# Side-chain chemistry at an antibody interface with a bacterial VOC domain-containing protein

A site made largely of charged, polar loops poses a difficult chemical problem, because a binder must replace the water it strips from each buried group. On this bacterial VOC domain-containing protein, arginine and lysine side chains lay among acidic residues and exposed backbone, next to a small hydrophobic patch. The binder was an antibody Fv. The structures and binding outcomes described here were all predicted, with no affinity measurements to support them.

Target sequence: MPSFSHLELNVTDLDRSIDFYLSALSPLGFVLADSERGQYARLTNGRDAVLILCPVAEAYRDRPYHRKAVGLSHLAFGVESHERVDEMIAHLAQLGIPLLGEGKISSDYRRGYCTIAFEDPDRIMIEIVHHDPHYFAVLL

Starting Fv: VH: QVQLVQSGAEVKKPGASVKVSCKASGYTFTDYDIVWVRQAPGQGLEWMGDLDPDFGLIFYSENFKGRVTMTRDTSTSTVYMELSSLRSEDTAVYYCAREGPKGRALDHWGQGTLVTVSS VL: DIQMTQSPSSLSASVGDRVTITCQASQDIYKILSWYQQKPGKAPKLLIYYTDKLEDGVPSRFSGSGSGQDYTLTISSLQPEDFATYYCLQSTQHPLTFGQGTKLEIK

The two are predicted to dock like this:
């Protein structure tokens, strides 16, 4: 069945973003698959996700990311349970990464749906979300 | 013409709450974050938090943890900041400002709202 | 948290002088720094964004420079209306942090 293959992000400081994503997403199984200094880094959970980080081109460095500009609004990583979201909350707190808003958001009208959000070093919004296994079927 | 018009000065007693409004006009309200900044008498500027009026996403300063609530009403293009459990050291001018894509700078500011907390 | 340290905290200068105010960040802020002017009883006003970009309507005697941790606001020929307090702001990451301010007095 077709799915996402990978996502590539242009980042201001490659080494800073590598360190951030490896530490923030380690509970989700992300590790460094390969990299080339100053060129890119490829991160994977070894199963169904590849995240590629690239330094922004020099000619575009004075145009920092904004979630309301044409491009990426935010990026979401799905997890298997509410408990996994709770584990991520604790992990991010230990790293000193603040959550957006009041923290964990659960939806009673979407039973089994819960989410948290935080920012990466370029203020790209990252979401960790759990939803009921029937969520996609209900949307259809 | 971009304008941020804030509610008028308030005098409050310790332990009370205050809710300051900031009405935006002259631009698409949901396109820009609103940032709250305060300034105690004779002091510098202190960031309190910011709100994305489109998504309702909020970031609060740890210094106001549990005492500040920011809300918005998109139908009136208005943002609100409520500060509870007021203390005398909360006496300050409270500003709203617009954060835009140009360097994430605060390009337009409200006129300020003086909140005085005294017994 | 990123600390912003402004220097000097105050200074006096004469009309026509060249004035320089600095901000030092505790870590790289990737040039996402802005400068504000505040006159007594007034809201701050944006002067410079992204280190060296002049906001519309701001006189060309104002300029900015810097990179990494070190940033500078320059007024090339001081005017009487430049009496104010000046602040830098980093907005590369939360929490947003201002410098403590620089009070400029005209002799």
């Amino acid at each position: 069945m077709p799915s996402f293959s990978h996502l590539e992000l242009n980042v201001t400081d490659l080494d800073r973003s590598i360190d951030f994503y490896l530490s923030a997403l380690s509970p989700l199984g992300f590790v460094l698959a390969d990299s080339e200094r100053g060129q890119y880094a490829r991160l994977t959970n070894g199963r169904d996700a590849v995240l590629i980080l690239c330094p922004v081109a020099e000619a575009y460095r004075d145009r920092p990311y904004h979630r309301k500009a044409v491009g990426l609004s935010h990026l979401a990583f799905g997890v298997e349970s509410h408990e996994r979201v709770d584990e991520m909350i604790a992990h991010l707190a230990q790293l000193g990464i603040p959550l957006l808003g009041e923290g964990k958001i659960s939806s009673d009208y979407r039973r089994g749906y819960c989410t948290i959000a935080f920012e990466d070093p370029d203020r790209i919004m990252i979401e960790i979300v759990h939803h009921d296994p029937h969520y996609f079927a209900v949307l259809l | 013409q971009v304008q941020l018009v804030q509610s008028g000065a308030e005098v409050k007693k310790p332990g009370a709450s205050v809710k300051v409004s900031c009405k935006a006009s002259g631009y698409t309200f949901t396109d820009y974050d609103i940032v709250w900044v305060r300034q105690a008498p004779g002091q510098g500027l202190e960031w309190m938090g910011d709100l994305d009026p489109d998504f309702g996403l909020i970031f609060y300063s740890e210094n106001f943890k549990g005492r500040v609530t920011m809300t918005r009403d998109t139908s009136t293009s208005t943002v609100y900041m409520e500060l509870s459990s007021l203390r005398s050291e909360d006496t300050a001018v409270y500003y709203c400002a617009r954060e835009g894509p140009k360097g994430r700078a605060l390009d337009h500011w409200g006129q300020g709202t003086l909140v005085t907390v005294s017994s | 948290d990123i600390q912003m340290t402004q220097s000097p905290s105050s200074l006096s200068a004469s009309v026509g002088d060249r004035v320089t105010i600095t901000c030092q960040a505790s870590q790289d802020i990737y040039k996402i720094l802005s400068w504000y002017q505040q006159k007594p009883g007034k809201a701050p006003k944006l002067l410079i964004y992204y280190t060296d970009k002049l906001e519309d309507g701001v006189p060309s005697r104002f300029s900015g420079s810097g990179s990494g941790q070190d940033y500078t606001l320059t007024i090339s020929s001081l005017q009487p209306e430049d009496f104010a307090t000046y602040y830098c702001l980093q907005s590369t990451q939360h929490p947003l942090t201002f410098g403590q301010g620089t009070k400029l007095e005209i002799k």

Numbering runs sequentially along each chain and follows no antibody scheme. Binder residues are identified as heavy-chain or light-chain, and all others belong to the target.

In the starting model, heavy-chain Asp33 and Asp52 formed salt bridges with Arg67 and Lys68, and heavy-chain Glu99 paired with Arg123. Heavy-chain Leu57 and Phe59 covered the hydrophobic patch around Leu100, while light-chain Tyr30 lay against Thr12, Asp13 and Arg16. Each mutant was built from, and compared with, the best design so far, called the working design.

## 1. Light-chain L96S

Light-chain L96S was computed to be favorable and entered the working design. The CDR-L3 leucine had only grazed Arg123, and serine made no persistent target contact. Light-chain His94 gained a hydrogen bond to Arg123 and heavy-chain Asp54 met Lys68, although heavy-chain Thr30 lost its bond to Lys68 and heavy-chain Phe59 left Leu100. The benefit was probably indirect, with the smaller side chain leaving room for polar groups around the arginine.

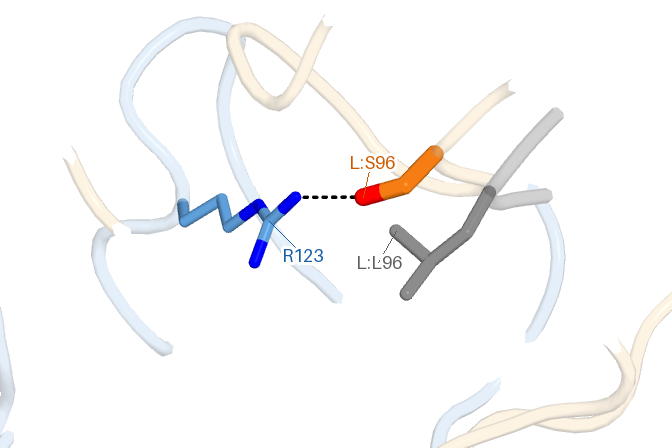
Light-chain L96S beside target Arg123, with the old side chain in gray, the new one in orange and target residues in blue. The close-ups each come from a single predicted structure, whose polar contacts are dashed; the text goes by what most predictions agree on, which may be fewer bonds.

## 2. Heavy-chain L57R and G103F, light-chain I32P

Combining heavy-chain L57R and G103F with light-chain I32P gave a far poorer predicted binder, which was discarded. Heavy-chain Leu57 had rested on Met125, heavy-chain Gly103 had skimmed Asp62 and Pro64, and light-chain Ile32 had touched Pro64. The mutant could not be placed reliably on the target. Charge against a hydrophobic patch, added bulk in CDR-H3 and a proline constraining CDR-L1 were all plausible, but inseparable, causes.

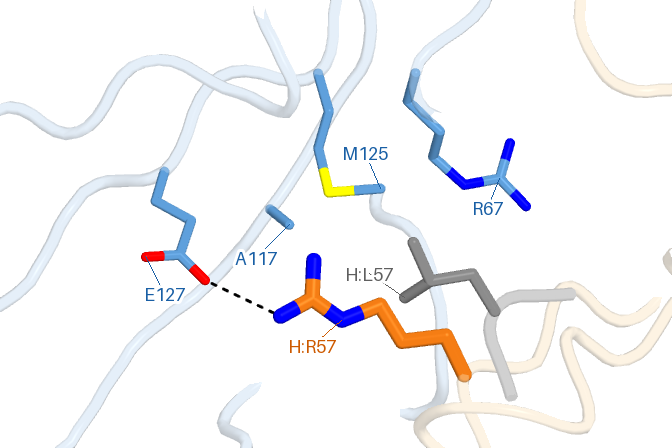
Heavy-chain L57R with target Arg67, Ala117, Met125 and Glu127.

## 3. Heavy-chain R104M

With heavy-chain R104M, predicted affinity was much lower, and the mutation was rejected. This CDR-H3 arginine had hydrogen-bonded to the backbone of Tyr65 and Asp122 and leaned on Pro64 and Arg123, despite sharing the latter's positive charge. No dependable binding mode emerged for the mutant. Methionine removed the repulsion but could not donate a side-chain hydrogen bond, which suggested that bonding to the target backbone mattered more.

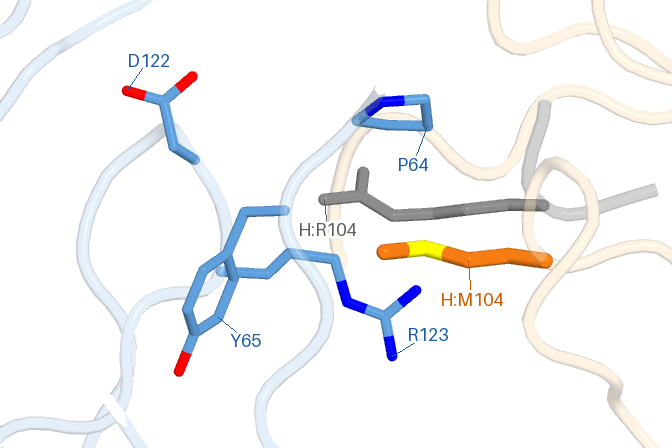
Heavy-chain R104M among target Pro64, Tyr65, Asp122 and Arg123.

## 4. Light-chain H94T

Light-chain H94T produced a poorer predicted binder and was not kept. The CDR-L3 histidine had hydrogen-bonded to both Glu119 and Arg123, whereas threonine merely lay against Arg123. An imidazole can both donate and accept hydrogen bonds, and its reach and shape may have suited this oppositely charged pair better than a short, branched side chain.

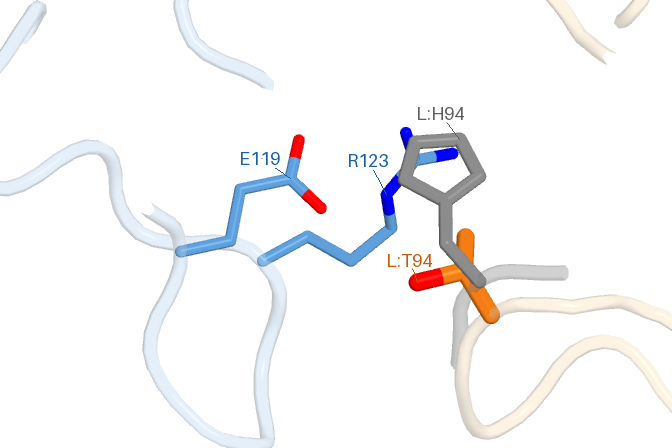
Light-chain H94T with target Glu119 and Arg123.

## 5. Heavy-chain R104Y

Heavy-chain R104Y raised the predicted affinity and was carried forward. Tyrosine preserved the hydrogen bond to the Tyr65 backbone, gave up the one to Asp122, and settled against His66 and Arg123. It apparently offered what neither arginine nor methionine could, a hydrogen-bond donor without a positive charge beside Arg123. Among other shifts, heavy-chain Thr30 recovered its backbone bond to Lys68, while light-chain His94 lost its bond to Arg123.

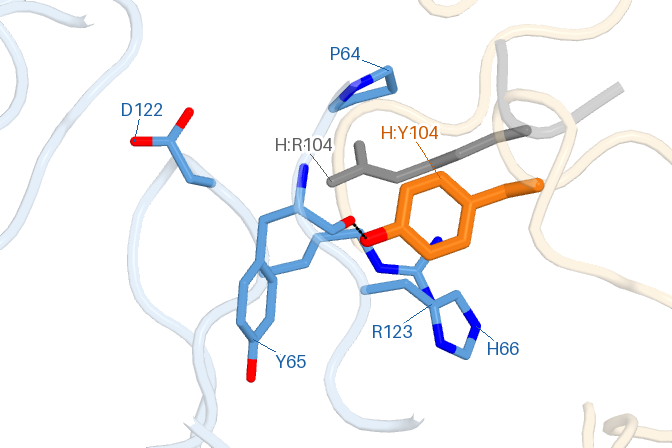
Heavy-chain R104Y among target Pro64, Tyr65, His66, Asp122 and Arg123.

## 6. Heavy-chain I58H

The heavy-chain I58H mutant was a better predicted binder and became the working design. In CDR-H2, isoleucine had contributed a backbone-to-backbone hydrogen bond with Gly101. Histidine retained it and also lay across Gly101 and Glu102. Glycine leaves the backbone exposed, so a flat ring could plausibly approach this loop more closely than a branched aliphatic group.

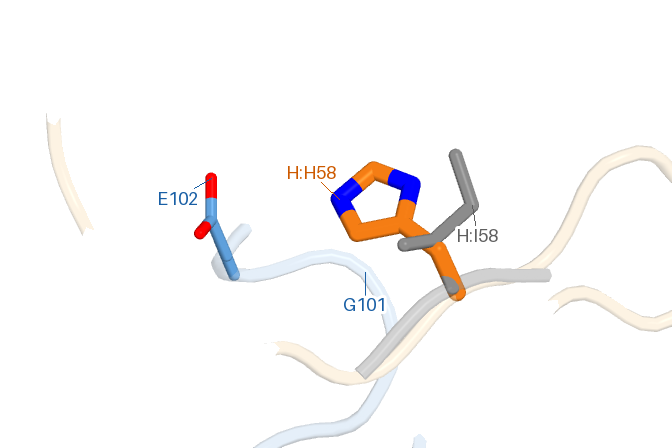
Heavy-chain I58H beside target Gly101 and Glu102.

## 7. Heavy-chain Y32R and H58F, light-chain I32L

Together, heavy-chain Y32R and H58F and light-chain I32L left predicted affinity essentially unchanged, and none was adopted. Heavy-chain Arg32 remained as marginal to Lys68 as the tyrosine had been, heavy-chain Phe58 reproduced the histidine's contacts, and light-chain Leu32 still met Pro64. The salt bridge from heavy-chain Glu99 to Arg123 disappeared without a net penalty, though opposing effects could have cancelled.

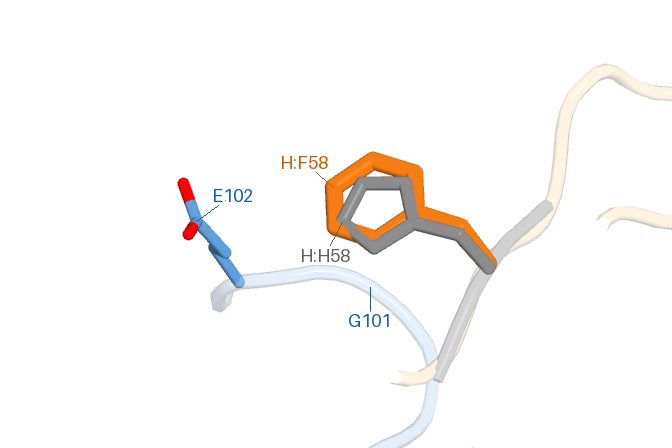
Heavy-chain H58F beside target Gly101 and Glu102.

## 8. Heavy-chain G103E

Heavy-chain G103E was computed to be unfavorable, so glycine stayed. Glutamate turned a glancing contact with Pro64 into a fuller one, but gained no polar partner on the target. The contacts alone did not explain the loss. Bringing a carboxylate near Asp62, or restricting a CDR-H3 conformation available to glycine, may have outweighed the extra packing.

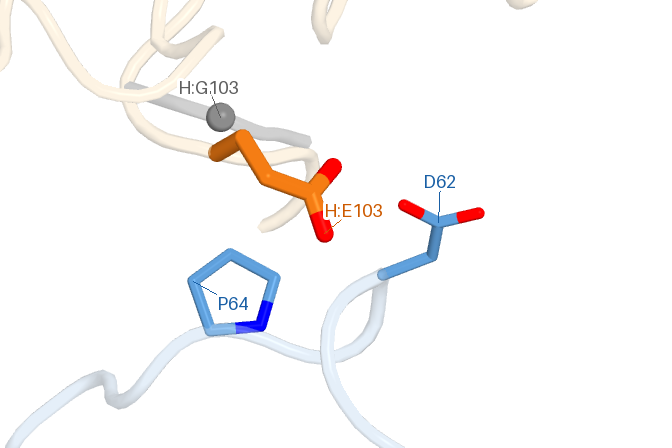
Heavy-chain G103E near target Asp62 and Pro64.

## 9. Heavy-chain H58Y

For heavy-chain H58Y, predicted affinity was about the same, and the working design kept histidine. Tyrosine made the same backbone bond to Gly101 and covered the same stretch through Glu102. This single substitution supported the inference that a flat ring mattered more here than the particular chemistry of imidazole.

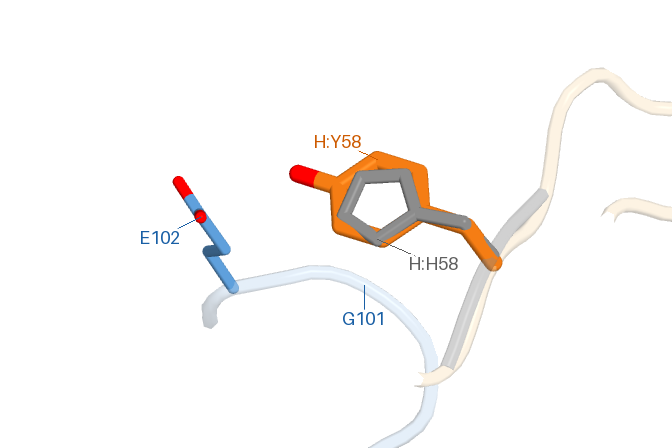
Heavy-chain H58Y beside target Gly101 and Glu102.

## 10. Light-chain K31R

Light-chain K31R was computed to be neutral and was set aside. The CDR-L1 lysine had formed a salt bridge with Asp62, whereas arginine found no lasting partner. That ion pair seemed to contribute little, as is common when water competes for the charges.

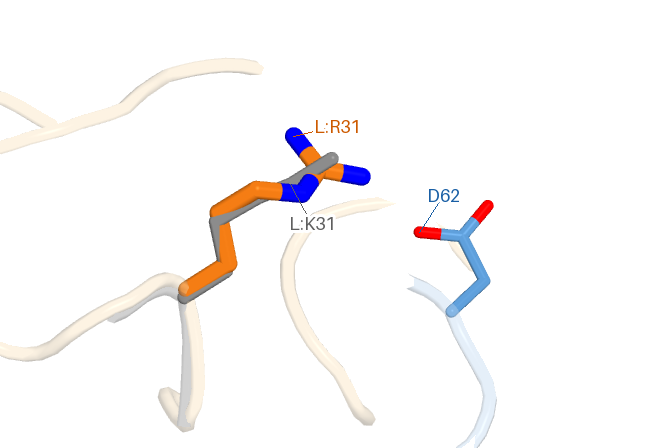
Light-chain K31R near target Asp62.

## 11. Heavy-chain E99W

Heavy-chain E99W was computed to be strongly unfavorable and was dropped. The CDR-H3 glutamate's salt bridge with Arg123 gave way to simple packing by tryptophan. Because mutant 7 had lost that bridge without a net cost, its absence was probably not the whole explanation. The bulky indole may also have crowded the space around Arg123.

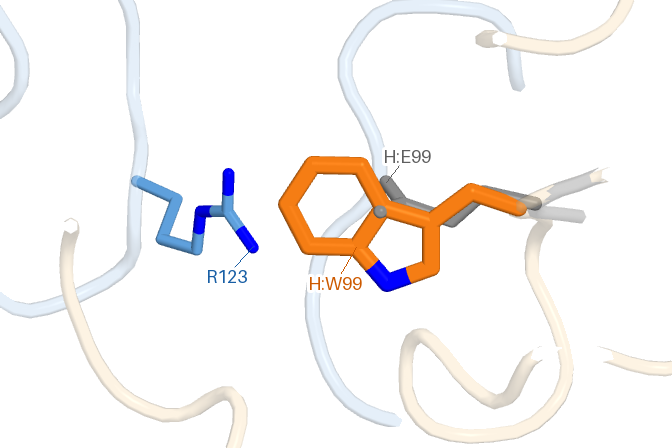
Heavy-chain E99W against target Arg123.

## 12. Heavy-chain Y32F, light-chain Y50M and T92S

Heavy-chain Y32F with light-chain Y50M and T92S gave higher predicted affinity, and all three joined the working design. In CDR-L2, light-chain Met50 gave up the tyrosine's hydrogen bond to the Arg61 backbone but stayed against Asp62 and Pro64. Like their predecessors, heavy-chain Phe32 only brushed Lys68, and light-chain Ser92 only brushed Pro121 and Arg123.

Light-chain His94 regained its bond to Arg123, while heavy-chain Glu99 lost its salt bridge there. A flexible methionine may have let the interface settle differently, but no one mutation could be credited.

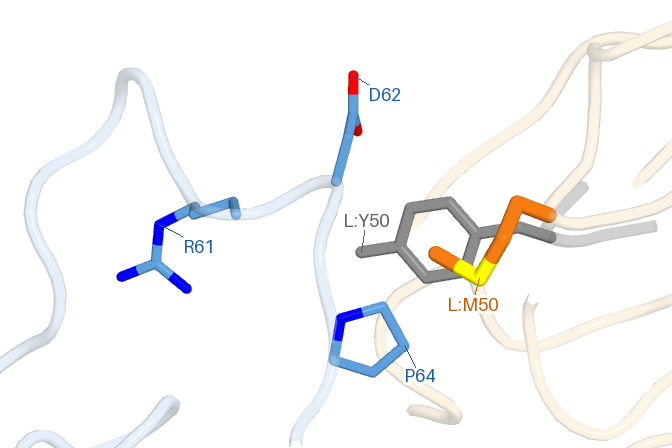
Light-chain Y50M with target Arg61, Asp62 and Pro64.

## 13. Heavy-chain F32Y, H58I and Y104R

The heavy-chain reversions F32Y, H58I and Y104R lowered predicted affinity and were not retained. Heavy-chain Tyr32 remained peripheral. Heavy-chain Ile58 kept the backbone bond to Gly101 but lost the ring's packing and a hydrogen bond to Glu102 that histidine had by then acquired. Heavy-chain Arg104 still bonded to Tyr65, but brought positive charge near Arg67 and Arg123. The decline agreed with the single mutations in mutants 5 and 6.

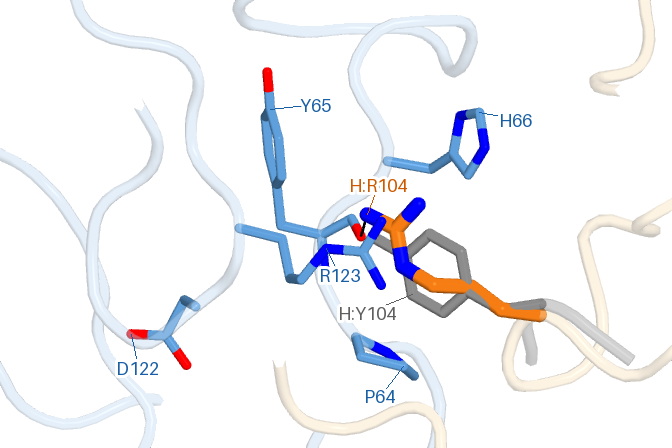
Heavy-chain Y104R among target Pro64, Tyr65, His66, Asp122 and Arg123.

## 14. Heavy-chain Y104R, light-chain M50Y and H94S

When heavy-chain Y104R was combined with light-chain M50Y and H94S, predicted affinity fell sharply, and the working design stood. Heavy-chain Arg104 bonded to the Tyr65 and Asp122 backbone but again lay near the like-charged Arg123. Light-chain Tyr50 recovered its bond to Arg61, and light-chain Ser94 preserved the histidine's bonds to Glu119 and Arg123.

Heavy-chain Asp50 and Glu99 gained salt bridges to Arg123, whereas light-chain Ser91 lost its backbone bond to that residue and heavy-chain Asp33 lost its bridge to Lys68. These exchanges did not readily account for so large a decline, and they showed that new polar contacts need not improve a prediction.

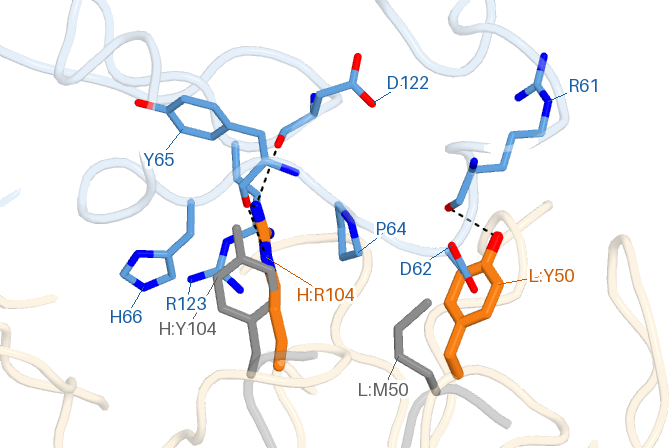
Heavy-chain Y104R and light-chain M50Y with target Arg61, Asp62, Pro64, Tyr65, His66, Asp122 and Arg123.

## 15. Heavy-chain H58I, light-chain Y30D and I32G

The mutant carrying heavy-chain H58I and light-chain Y30D and I32G was a much poorer predicted binder and was abandoned. Heavy-chain Ile58 again lost contact with Glu102. In CDR-L1, light-chain Tyr30 had spanned Thr12, Asp13 and Arg16 and hydrogen-bonded to Asp13, whereas aspartate kept only Thr12 and formed a salt bridge with Arg61. Light-chain Gly32 gave up a faint contact with Pro64. The new ion pair apparently could not repay the lost ring contacts, although each mutation's share was unresolved.

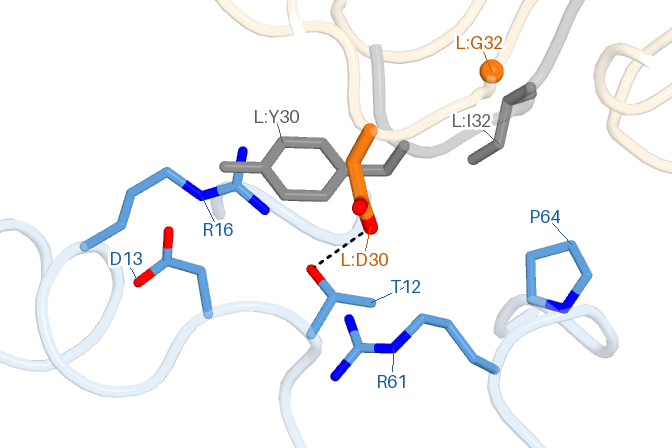
Light-chain Y30D and I32G with target Thr12, Asp13, Arg16, Arg61 and Pro64.

## 16. Heavy-chain H58I and Y104R, light-chain M50Y

Restoring the starting residues through heavy-chain H58I and Y104R and light-chain M50Y was computed to be unfavorable, and the working design was left intact. Light-chain Tyr50 regained its bond to the Arg61 backbone but lost Pro64. Heavy-chain Ile58 no longer reached Glu102, and heavy-chain Arg104 sat near Arg67 and Arg123. Mutant 13 had shared both heavy-chain changes and declined similarly, so those were the likelier causes.

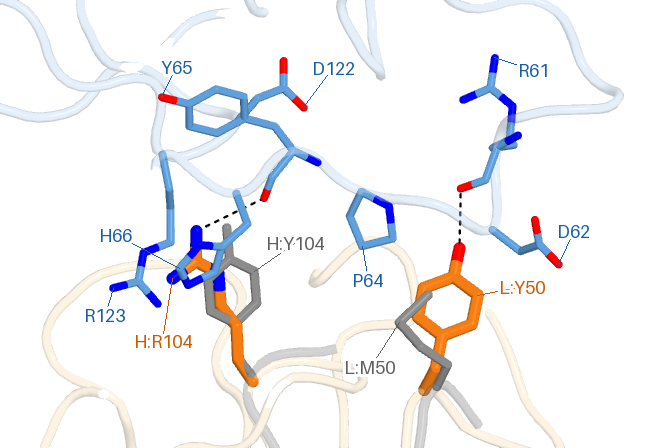
Heavy-chain Y104R and light-chain M50Y with target Arg61, Asp62, Pro64, Tyr65, His66, Asp122 and Arg123.

## The final design and the preferences of the site

The best design was mutant 12, which carried heavy-chain Y32F, I58H and R104Y and light-chain Y50M, T92S and L96S. It was a far better predicted binder than the starting Fv, and its interface was modelled with confidence.

Final Fv: VH: QVQLVQSGAEVKKPGASVKVSCKASGYTFTDFDIVWVRQAPGQGLEWMGDLDPDFGLHFYSENFKGRVTMTRDTSTSTVYMELSSLRSEDTAVYYCAREGPKGYALDHWGQGTLVTVSS VL: DIQMTQSPSSLSASVGDRVTITCQASQDIYKILSWYQQKPGKAPKLLIYMTDKLEDGVPSRFSGSGSGQDYTLTISSLQPEDFATYYCLQSSQHPSTFGQGTKLEIK

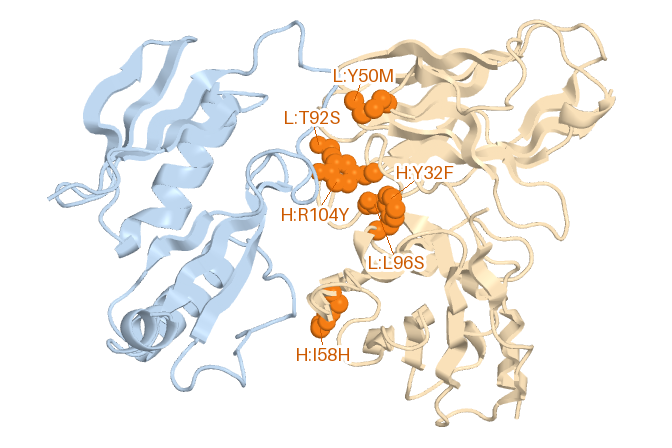
The final complex, with the target in pale blue, the binder in pale orange and side chains that differ from the start as orange spheres.

The predictions favored an uncharged aromatic hydrogen-bond donor at heavy-chain 104, reaching the Tyr65 backbone beside Arg123, and a flat ring at heavy-chain 58 over Gly101 and Glu102. Around Arg123, they preferred histidine to threonine at light-chain 94, serine to leucine at light-chain 96, and glutamate to tryptophan at heavy-chain 99.

Other contacts persisted in the final model, although their individual contributions were not tested. Heavy-chain Asp33 and Asp52 met the basic Arg67–Lys68 pair, hydrophobic heavy-chain Leu57 and Phe59 covered the patch that includes Pro98, Leu100 and Met125, light-chain Tyr30 lay over Asp13 and its neighbors, and light-chain Lys53 paired with Asp62.

The predictions argued against positive charge or a purely nonpolar side chain at heavy-chain 104, great bulk at heavy-chain 99, and replacing the glycine at heavy-chain 103 with an acid. Overall, they favored well-fitted rings and hydrogen bonds to the target backbone over the accumulation of salt bridges.